# Side-chain choices for a minibinder against dimethylmenaquinone methyltransferase

The site on this bacterial dimethylmenaquinone methyltransferase poses a mixed chemical problem. Its helices display leucines and other nonpolar side chains among many glutamates and aspartates, so a binder has to cover greasy surface without stranding the neighboring charges away from water.

Target sequence: MTPITERKAQLETRLAQLQDRLSQIEAELDSHEAKDWEEAATEREGDEVLEGMGLSGLQEIRMIEAALQRIAQGEYGFCAKCGAQIAEQRLDVLPFTPFCHSCAQ

The starting design is a 65-residue minibinder that meets the site with two helices: SSQAARRRRQRRRRWAMMLIAEVREEYNNIRARGGRSPADQAKLAKYARIMEKLKRLRERLAAMQ

The two are predicted to dock like this:
């Protein structure tokens, strides 16, 4: 059984990684985008940074922040729909999930 | 090649369009739930800056077609 403090640290680490990617996107947009469009090597590196923040990144930030709020409120690990305890194996894969297996369907 | 560069510009235009839509949705979500805390205000400002910069990128890529 993973302690709540370990779940919190895991979520905070992932959140910081996603926020850092967003800051890297802003920096790339500020620096050399126009100049880099004429240079293939620079364009390739820019593509990797931009592609690293996909559609799931912002959604994941939102879900992680909600999960951290549930930790702060003493509600983490219980399904938001039915109140059942969420299985540890499910939290191992999806630590930000608000739903048990049955309610996630 | 010039075809490769054109395809690369179109990919980046599509990526920028999709990211603008995602950032706008999250911006609107923060505002819909009040969005008044200093942390929320910092996120709103950051997201507005990023959306504006992505719009400029799309415009520049379109001009290079």
């Amino acid at each position: 059984m993973t302690p709540i403090t370990e779940r919190k640290a895991q979520l905070e680490t992932r959140l910081a990684q996603l926020q850092d990617r967003l800051s890297q996107i802003e920096a790339e947009l500020d620096s050399h985008e126009a100049k880099d469009w004429e240079e293939a090597a620079t364009e390739r590196e820019g593509d990797e940074v931009l592609e690293g923040m996909g559609l799931s990144g912002l959604q994941e930030i939102r879900m992680i922040e909600a999960a951290l709020q549930r930790i702060a409120q003493g509600e983490y690990g219980f399904c938001a729909k039915c109140g059942a305890q969420i299985a540890e194996q499910r939290l191992d894969v999806l630590p930000f999930t608000p739903f048990c297996h049955s309610c996630a369907q | 090649s010039s075809q490769a560069a054109r395809r690369r510009r179109q990919r980046r235009r599509r990526w920028a369009m999709m990211l603008i839509a995602e950032v706008r949705e999250e911006y609107n979500n923060i505002r819909a739930r009040g969005g008044r805390s200093p942390a929320d205000q910092a996120k709103l400002a950051k997201y507005a800056r990023i959306m504006e910069k992505l719009k400029r990128l799309r415009e520049r890529l379109a001009a290079m077609q």

All structures and binding effects described here are inferred by computation, and none has been measured. Each trial makes substitutions in the binder and is compared with the running best, initially the starting design.

## Trial 1: Positions 46 and 60

Lysine 46 to tyrosine is paired with arginine 60 to proline, both in the second helix. Lys46 rests against target Leu22 and hydrogen-bonds to Ser23, while Arg60 has no steady partner. The predicted effect is strongly negative. No reliable bound arrangement emerges. Proline probably disrupts the helix, although the tyrosine may also contribute.

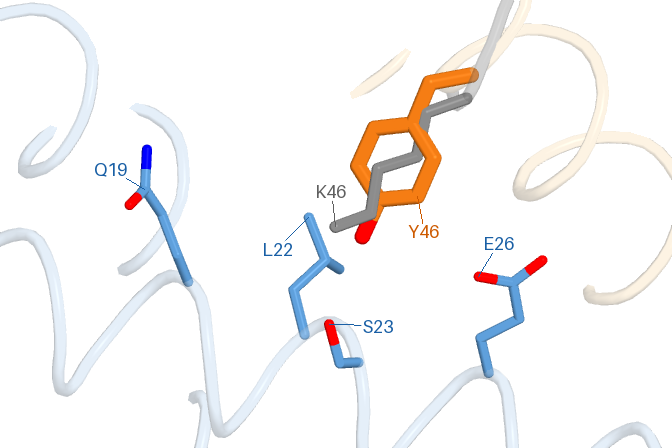
Lysine 46 to tyrosine, with the old side chain gray, the new one orange, and target Gln19, Leu22, Ser23 and Glu26 blue. Here and below, any dashes link polar atoms that lie close in one sampled model; some don't hold up in repeat predictions, and the text doesn't count them.

## Trial 2: Positions 8 and 57

Arginine 8 to threonine replaces a first-helix residue salt-bridged to target Glu43, and leucine 57 to isoleucine alters a second-helix contact with target Leu29 and Trp37. The pair is computed to be unfavorable, and the binder's placement becomes uncertain. Lost charge or the weaker helix preference of beta-branched residues could be responsible.

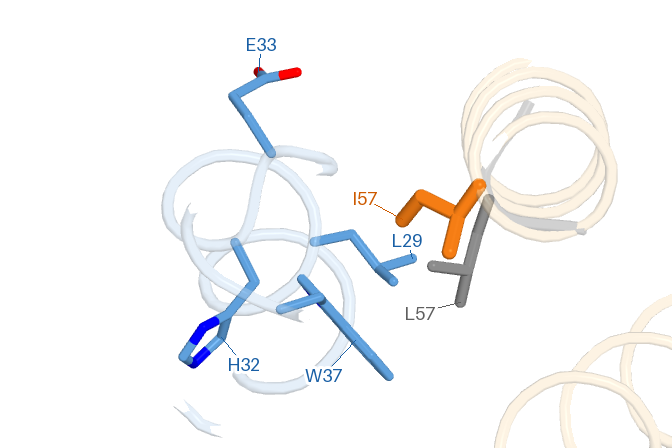
Leucine 57 to isoleucine, near target Leu29, His32, Glu33 and Trp37.

## Trial 3: Position 53

Lysine 53 to histidine changes a second-helix residue that lies against target Leu29 and bridges both Glu26 and Asp30. The substitution is computed to be highly unfavorable. The complex cannot be modelled with confidence, but histidine, shorter and mostly neutral, is unlikely to satisfy both carboxylates.

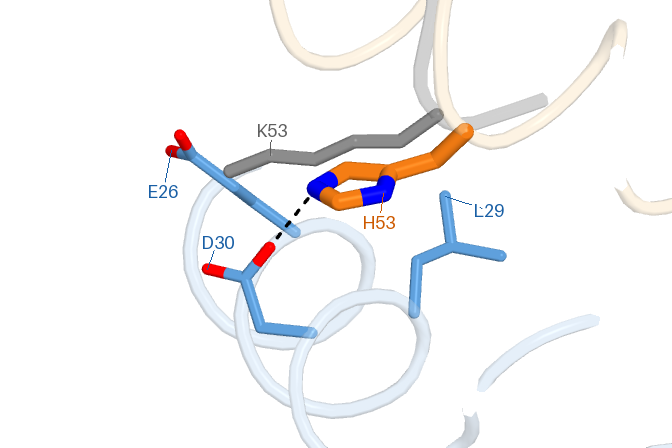
Lysine 53 to histidine, with target Glu26, Leu29 and Asp30.

## Trial 4: Position 54

Leucine 54 to isoleucine reshapes the adjacent side chain, which touches target Leu29. A large negative effect is predicted, with no dependable binding geometry. Since size and hydrophobicity hardly change, branching next to the backbone may spoil the packing or the helix.

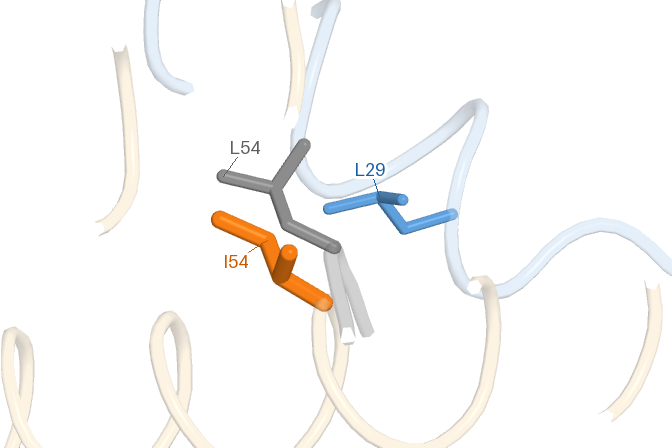
Leucine 54 to isoleucine, beside target Leu29.

## Trial 5: Position 46

Lysine 46 to valine shortens the residue that meets target Leu22 and Ser23. The predicted effect is neutral, and the running best stays as it is. Val46 only grazes Leu22 and lacks the hydrogen bond, suggesting that lysine's contacts here are dispensable.

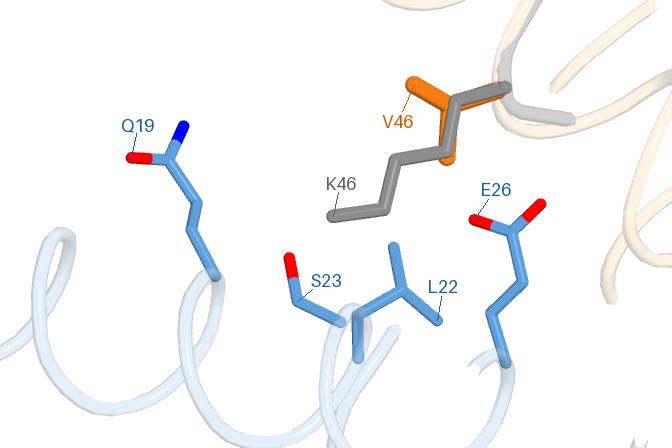
Lysine 46 to valine, near target Gln19, Leu22, Ser23 and Glu26.

## Trial 6: Positions 43 and 47

In the second helix, lysine 43 to methionine accompanies tyrosine 47 to valine. Lys43 pairs with target Glu65, and Tyr47 leans on target Leu22. Together the substitutions are computed to be very unfavorable, leaving no credible docking. Losing the charge, the aromatic surface or both could explain this.

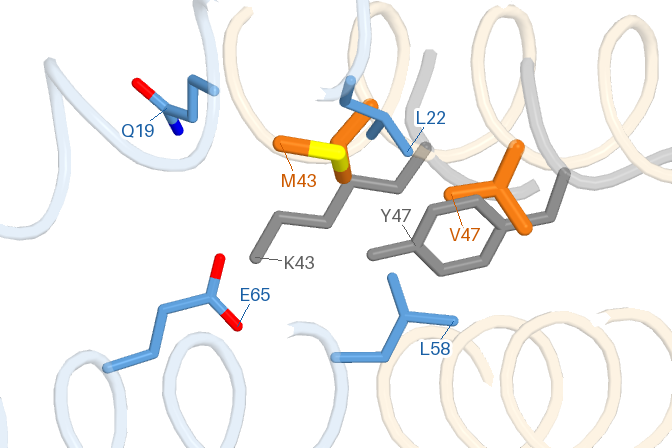
Lysine 43 to methionine and tyrosine 47 to valine, with target Gln19, Leu22, Leu58 and Glu65.

## Trial 7: Positions 46 and 61

Lysine 46 to arginine alters the contact with target Leu22 and Ser23, while leucine 61 to lysine alters one with target Trp37. The predicted effect is sharply negative, and the bound arrangement is unresolved. Putting a charge in place of a leucine is the more drastic change, but neither substitution is tested alone.

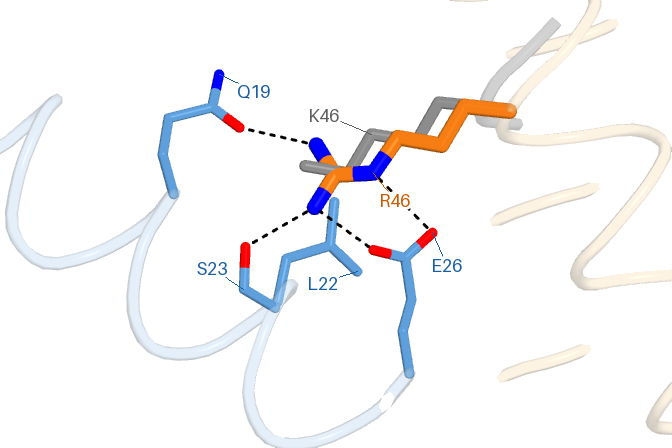
Lysine 46 to arginine, near target Gln19, Leu22, Ser23 and Glu26.

## Trial 8: Positions 12 and 19

The first helix receives arginine 12 to leucine and leucine 19 to methionine. Arg12 touches target Trp37, hydrogen-bonds to the Glu43 backbone and pairs with Asp47; Leu19 contacts target Ile25. The combination is computed to be favorable, and both substitutions carry forward. Leu12 settles against target Leu50, while Met19 brushes target Leu22, Ile25, Gly54, Leu55 and Leu58. Better nonpolar fit may outweigh the lost salt bridge, though this trial cannot divide the credit.

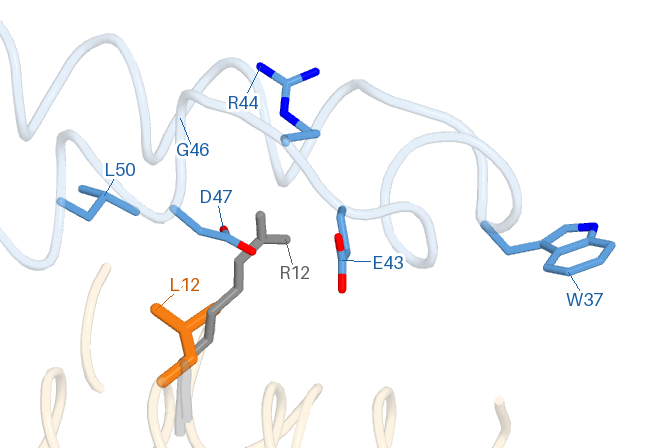
Arginine 12 to leucine, with target Trp37, Glu43, Asp47 and Leu50.

## Trial 9: Positions 18 and 50

Methionine 18 to arginine and isoleucine 50 to serine affect one helix each. Met18 covers target Leu55, and Ile50 sits against target Leu22 and Glu26. The predicted effect is strongly negative, with no trustworthy model of the complex. Both substitutions put polar groups opposite target leucines, which probably sacrifices hydrophobic burial.

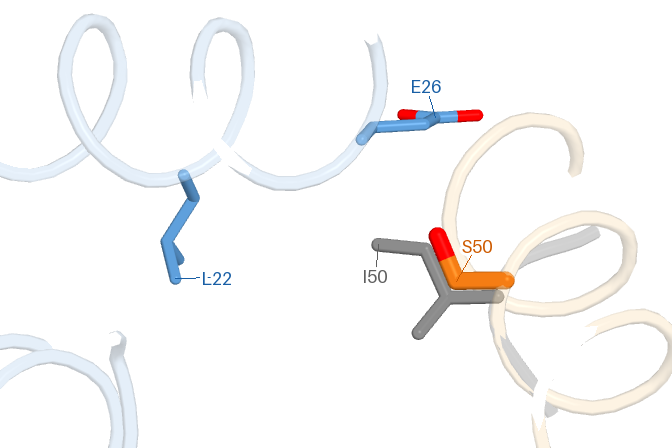
Isoleucine 50 to serine, beside target Leu22 and Glu26.

## Trial 10: Positions 11 and 56

This trial combines arginine 11 to threonine with arginine 56 to tyrosine. In the running best, these arginines pair with target Glu51 and Glu33, respectively. The change is computed to be unfavorable. Neither new residue keeps a steady contact, and binder Tyr47 loses its packing against target Leu22. Weaker charge complementarity is a likely cause.

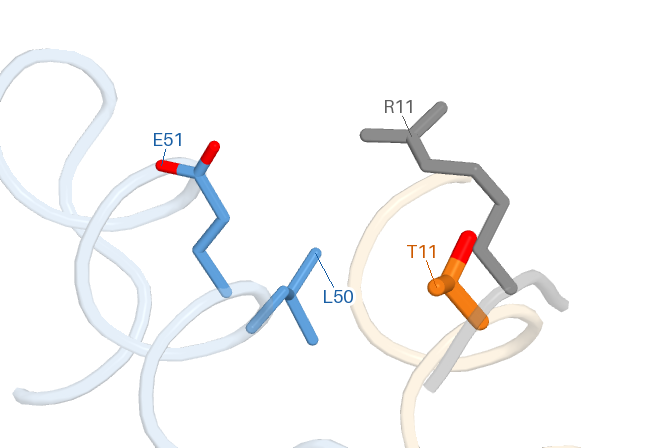
Arginine 11 to threonine, near target Leu50 and Glu51.

## Trial 11: Position 23

Valine 23 to leucine enlarges a first-helix residue touching target Leu58. The predicted effect is positive, so Leu23 joins the running best. It still meets Leu58, while binder Leu12 gains contacts with target Asp47 and Glu51. Leucine's longer reach and greater helix preference may seat this helix better.

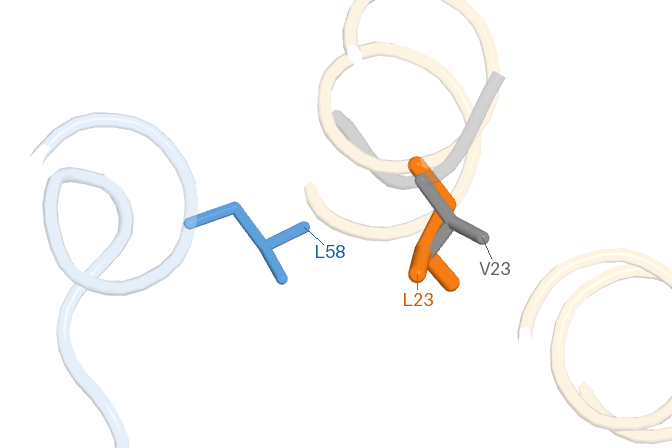
Valine 23 to leucine, beside target Leu58.

## Trial 12: Positions 4 and 26

Alanine 4 to phenylalanine comes with glutamate 26 to lysine in the first helix. Ala4 has no stable contact, whereas binder Glu26 touches target Leu58 and pairs with Arg62. The result is computed to be highly unfavorable. Phe4 finds no partner. Lys26 reaches target Leu58 and Ile61 but brings its positive charge close to Arg62, so repulsion is the likelier explanation.

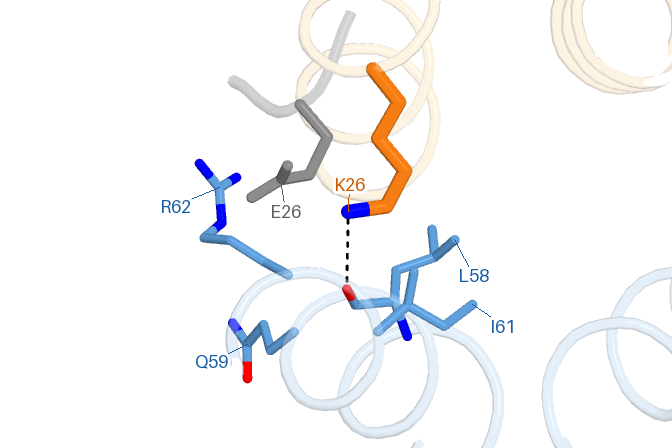
Glutamate 26 to lysine, with target Leu58, Gln59, Ile61 and Arg62.

## Trial 13: Position 19

Methionine 19 to isoleucine replaces a residue now in light contact with target Ile25 and Leu55. A negative effect is predicted. Ile19 skims target Met53 and Gly54, the binder shifts, and its Arg8 and Arg11 lose salt bridges to target Asp47 and Glu51. The stiffer, branched side chain may not fit where methionine can bend.

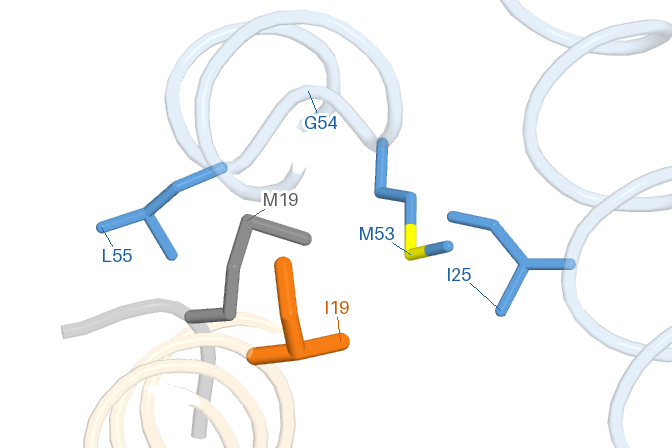
Methionine 19 to isoleucine, near target Ile25, Met53, Gly54 and Leu55.

## Trial 14: Positions 19 and 56

Methionine 19 to valine changes the same light contacts, and arginine 56 to tyrosine replaces the partner of target Glu33. This pair is computed to be unfavorable. Val19 just reaches target Met53, Tyr56 has no lasting contact, and the binder shifts again. Branching at 19 and the missing salt bridge are both plausible causes.

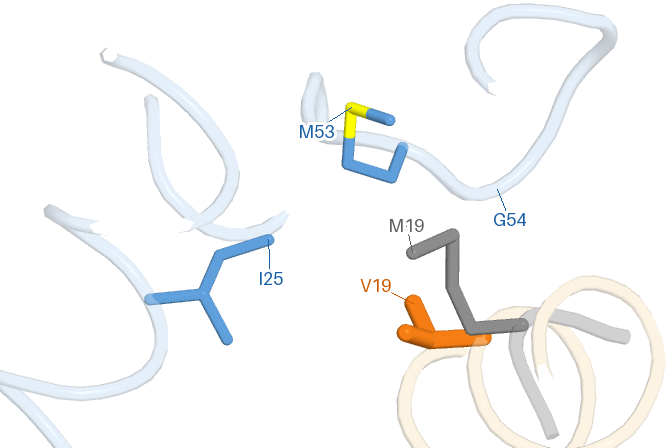
Methionine 19 to valine, near target Ile25, Met53 and Gly54.

## Trial 15: Position 5

Alanine 5 to isoleucine adds bulk near the binder's amino terminus, where alanine makes no regular target contact. Predicted binding is essentially unchanged, and the substitution is not kept. Ile5 only brushes target Ala41, probably burying too little surface to matter.

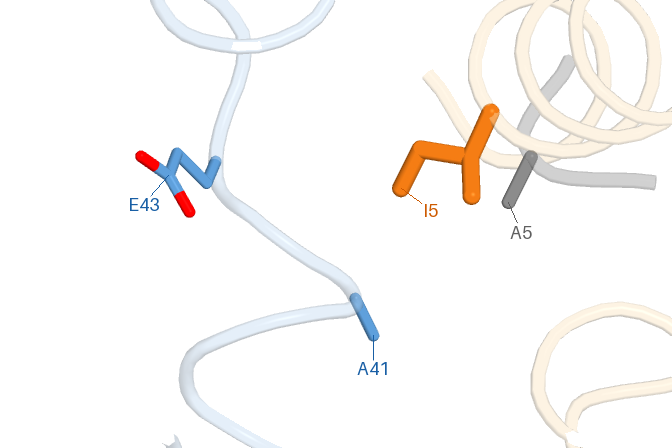
Alanine 5 to isoleucine, with target Ala41 and Glu43.

## Trial 16: Position 15

Tryptophan 15 to asparagine removes a large first-helix ring lying against target Ile25, Leu50 and Glu51. The substitution is computed to be about neutral, and Trp15 stays. Asn15 makes only glancing contact with Leu50 and Glu51, but binder Met19 now presses against target Ile25 and Met53, which may compensate.

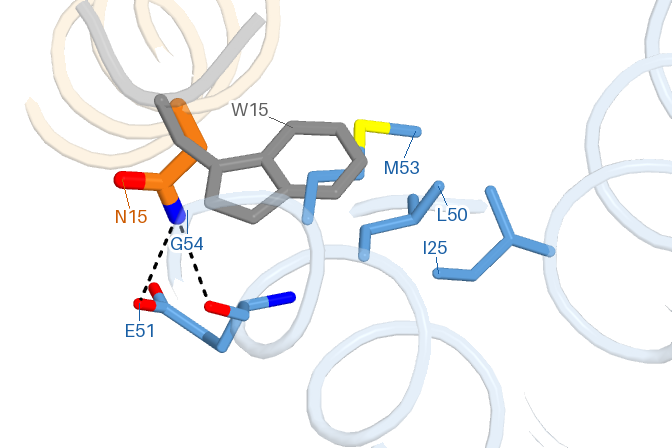
Tryptophan 15 to asparagine, with target Ile25, Leu50, Glu51 and Met53.

## Trial 17: Position 57

Leucine 57 to tyrosine introduces a ring where the second helix touches target Leu29. The predicted effect is positive, and this variant becomes the running best. Tyr57 keeps that contact and extends to target His32 and Leu50. The broader packing probably accounts for the gain, even though binder Glu26 loses its salt bridge to target Arg62.

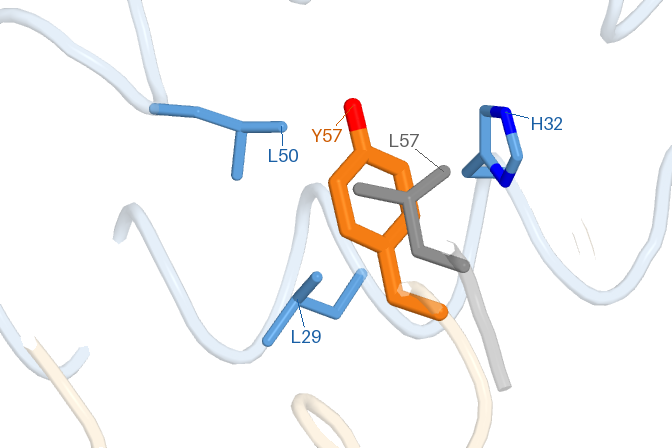
Leucine 57 to tyrosine, with target Leu29, His32 and Leu50.

## Trial 18: Position 12

Leucine 12 to arginine restores the starting residue at a position now nestled against target Asp47 and Glu51. The reversal is computed to be strongly unfavorable. Arg12 pairs with Asp47 and hydrogen-bonds to the target Glu43 backbone, while binder Arg8 loses its own bond to that backbone and its contact with target Arg44. The two binder arginines may compete for the same patch.

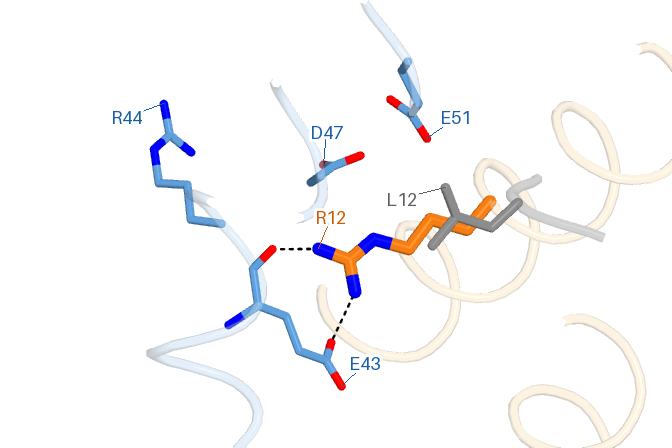
Leucine 12 to arginine, near target Glu43, Arg44, Asp47 and Glu51.

## What the predictions favor

The best design overall comes from trial 17. It carries Leu12, Met19, Leu23 and Tyr57 and is predicted to bind far better than the start.

Final sequence: SSQAARRRRQRLRRWAMMMIAELREEYNNIRARGGRSPADQAKLAKYARIMEKLKRYRERLAAMQ

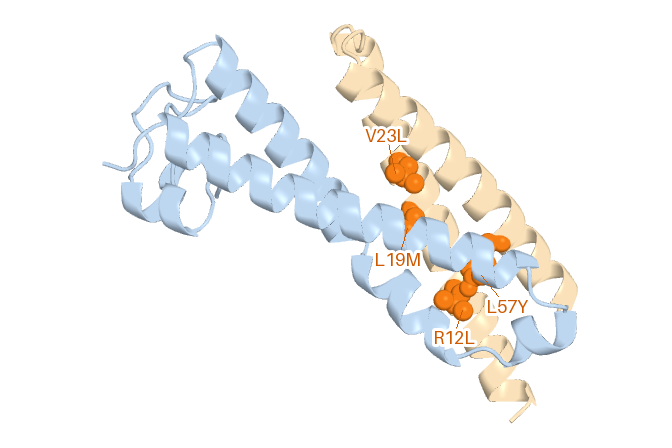
The final complex, with the target pale blue, the binder pale orange, and side chains that differ from the start as orange spheres.

On the binder's first helix, the predictions favor leucine over arginine at 12, flexible methionine over beta-branched residues at 19, and leucine at 23 against target Leu58. On the second, they favor lysine at 53 to bridge target Glu26 and Asp30, with leucine at 54 and tyrosine at 57 around target Leu29.

Paired substitutions give less direct support for keeping nonpolar Met18, Ile50 and Leu61, aromatic Tyr47, and positive charges at binder positions 8, 11, 43 and 56 opposite the target's acids. Ile5, Asn15 and Val46 are each tolerated without predicted gain.

The predictions argue against histidine at 53 and isoleucine at 19 or 54. More tentatively, they also disfavor proline within the second helix and a positive charge at binder position 26, next to target Arg62.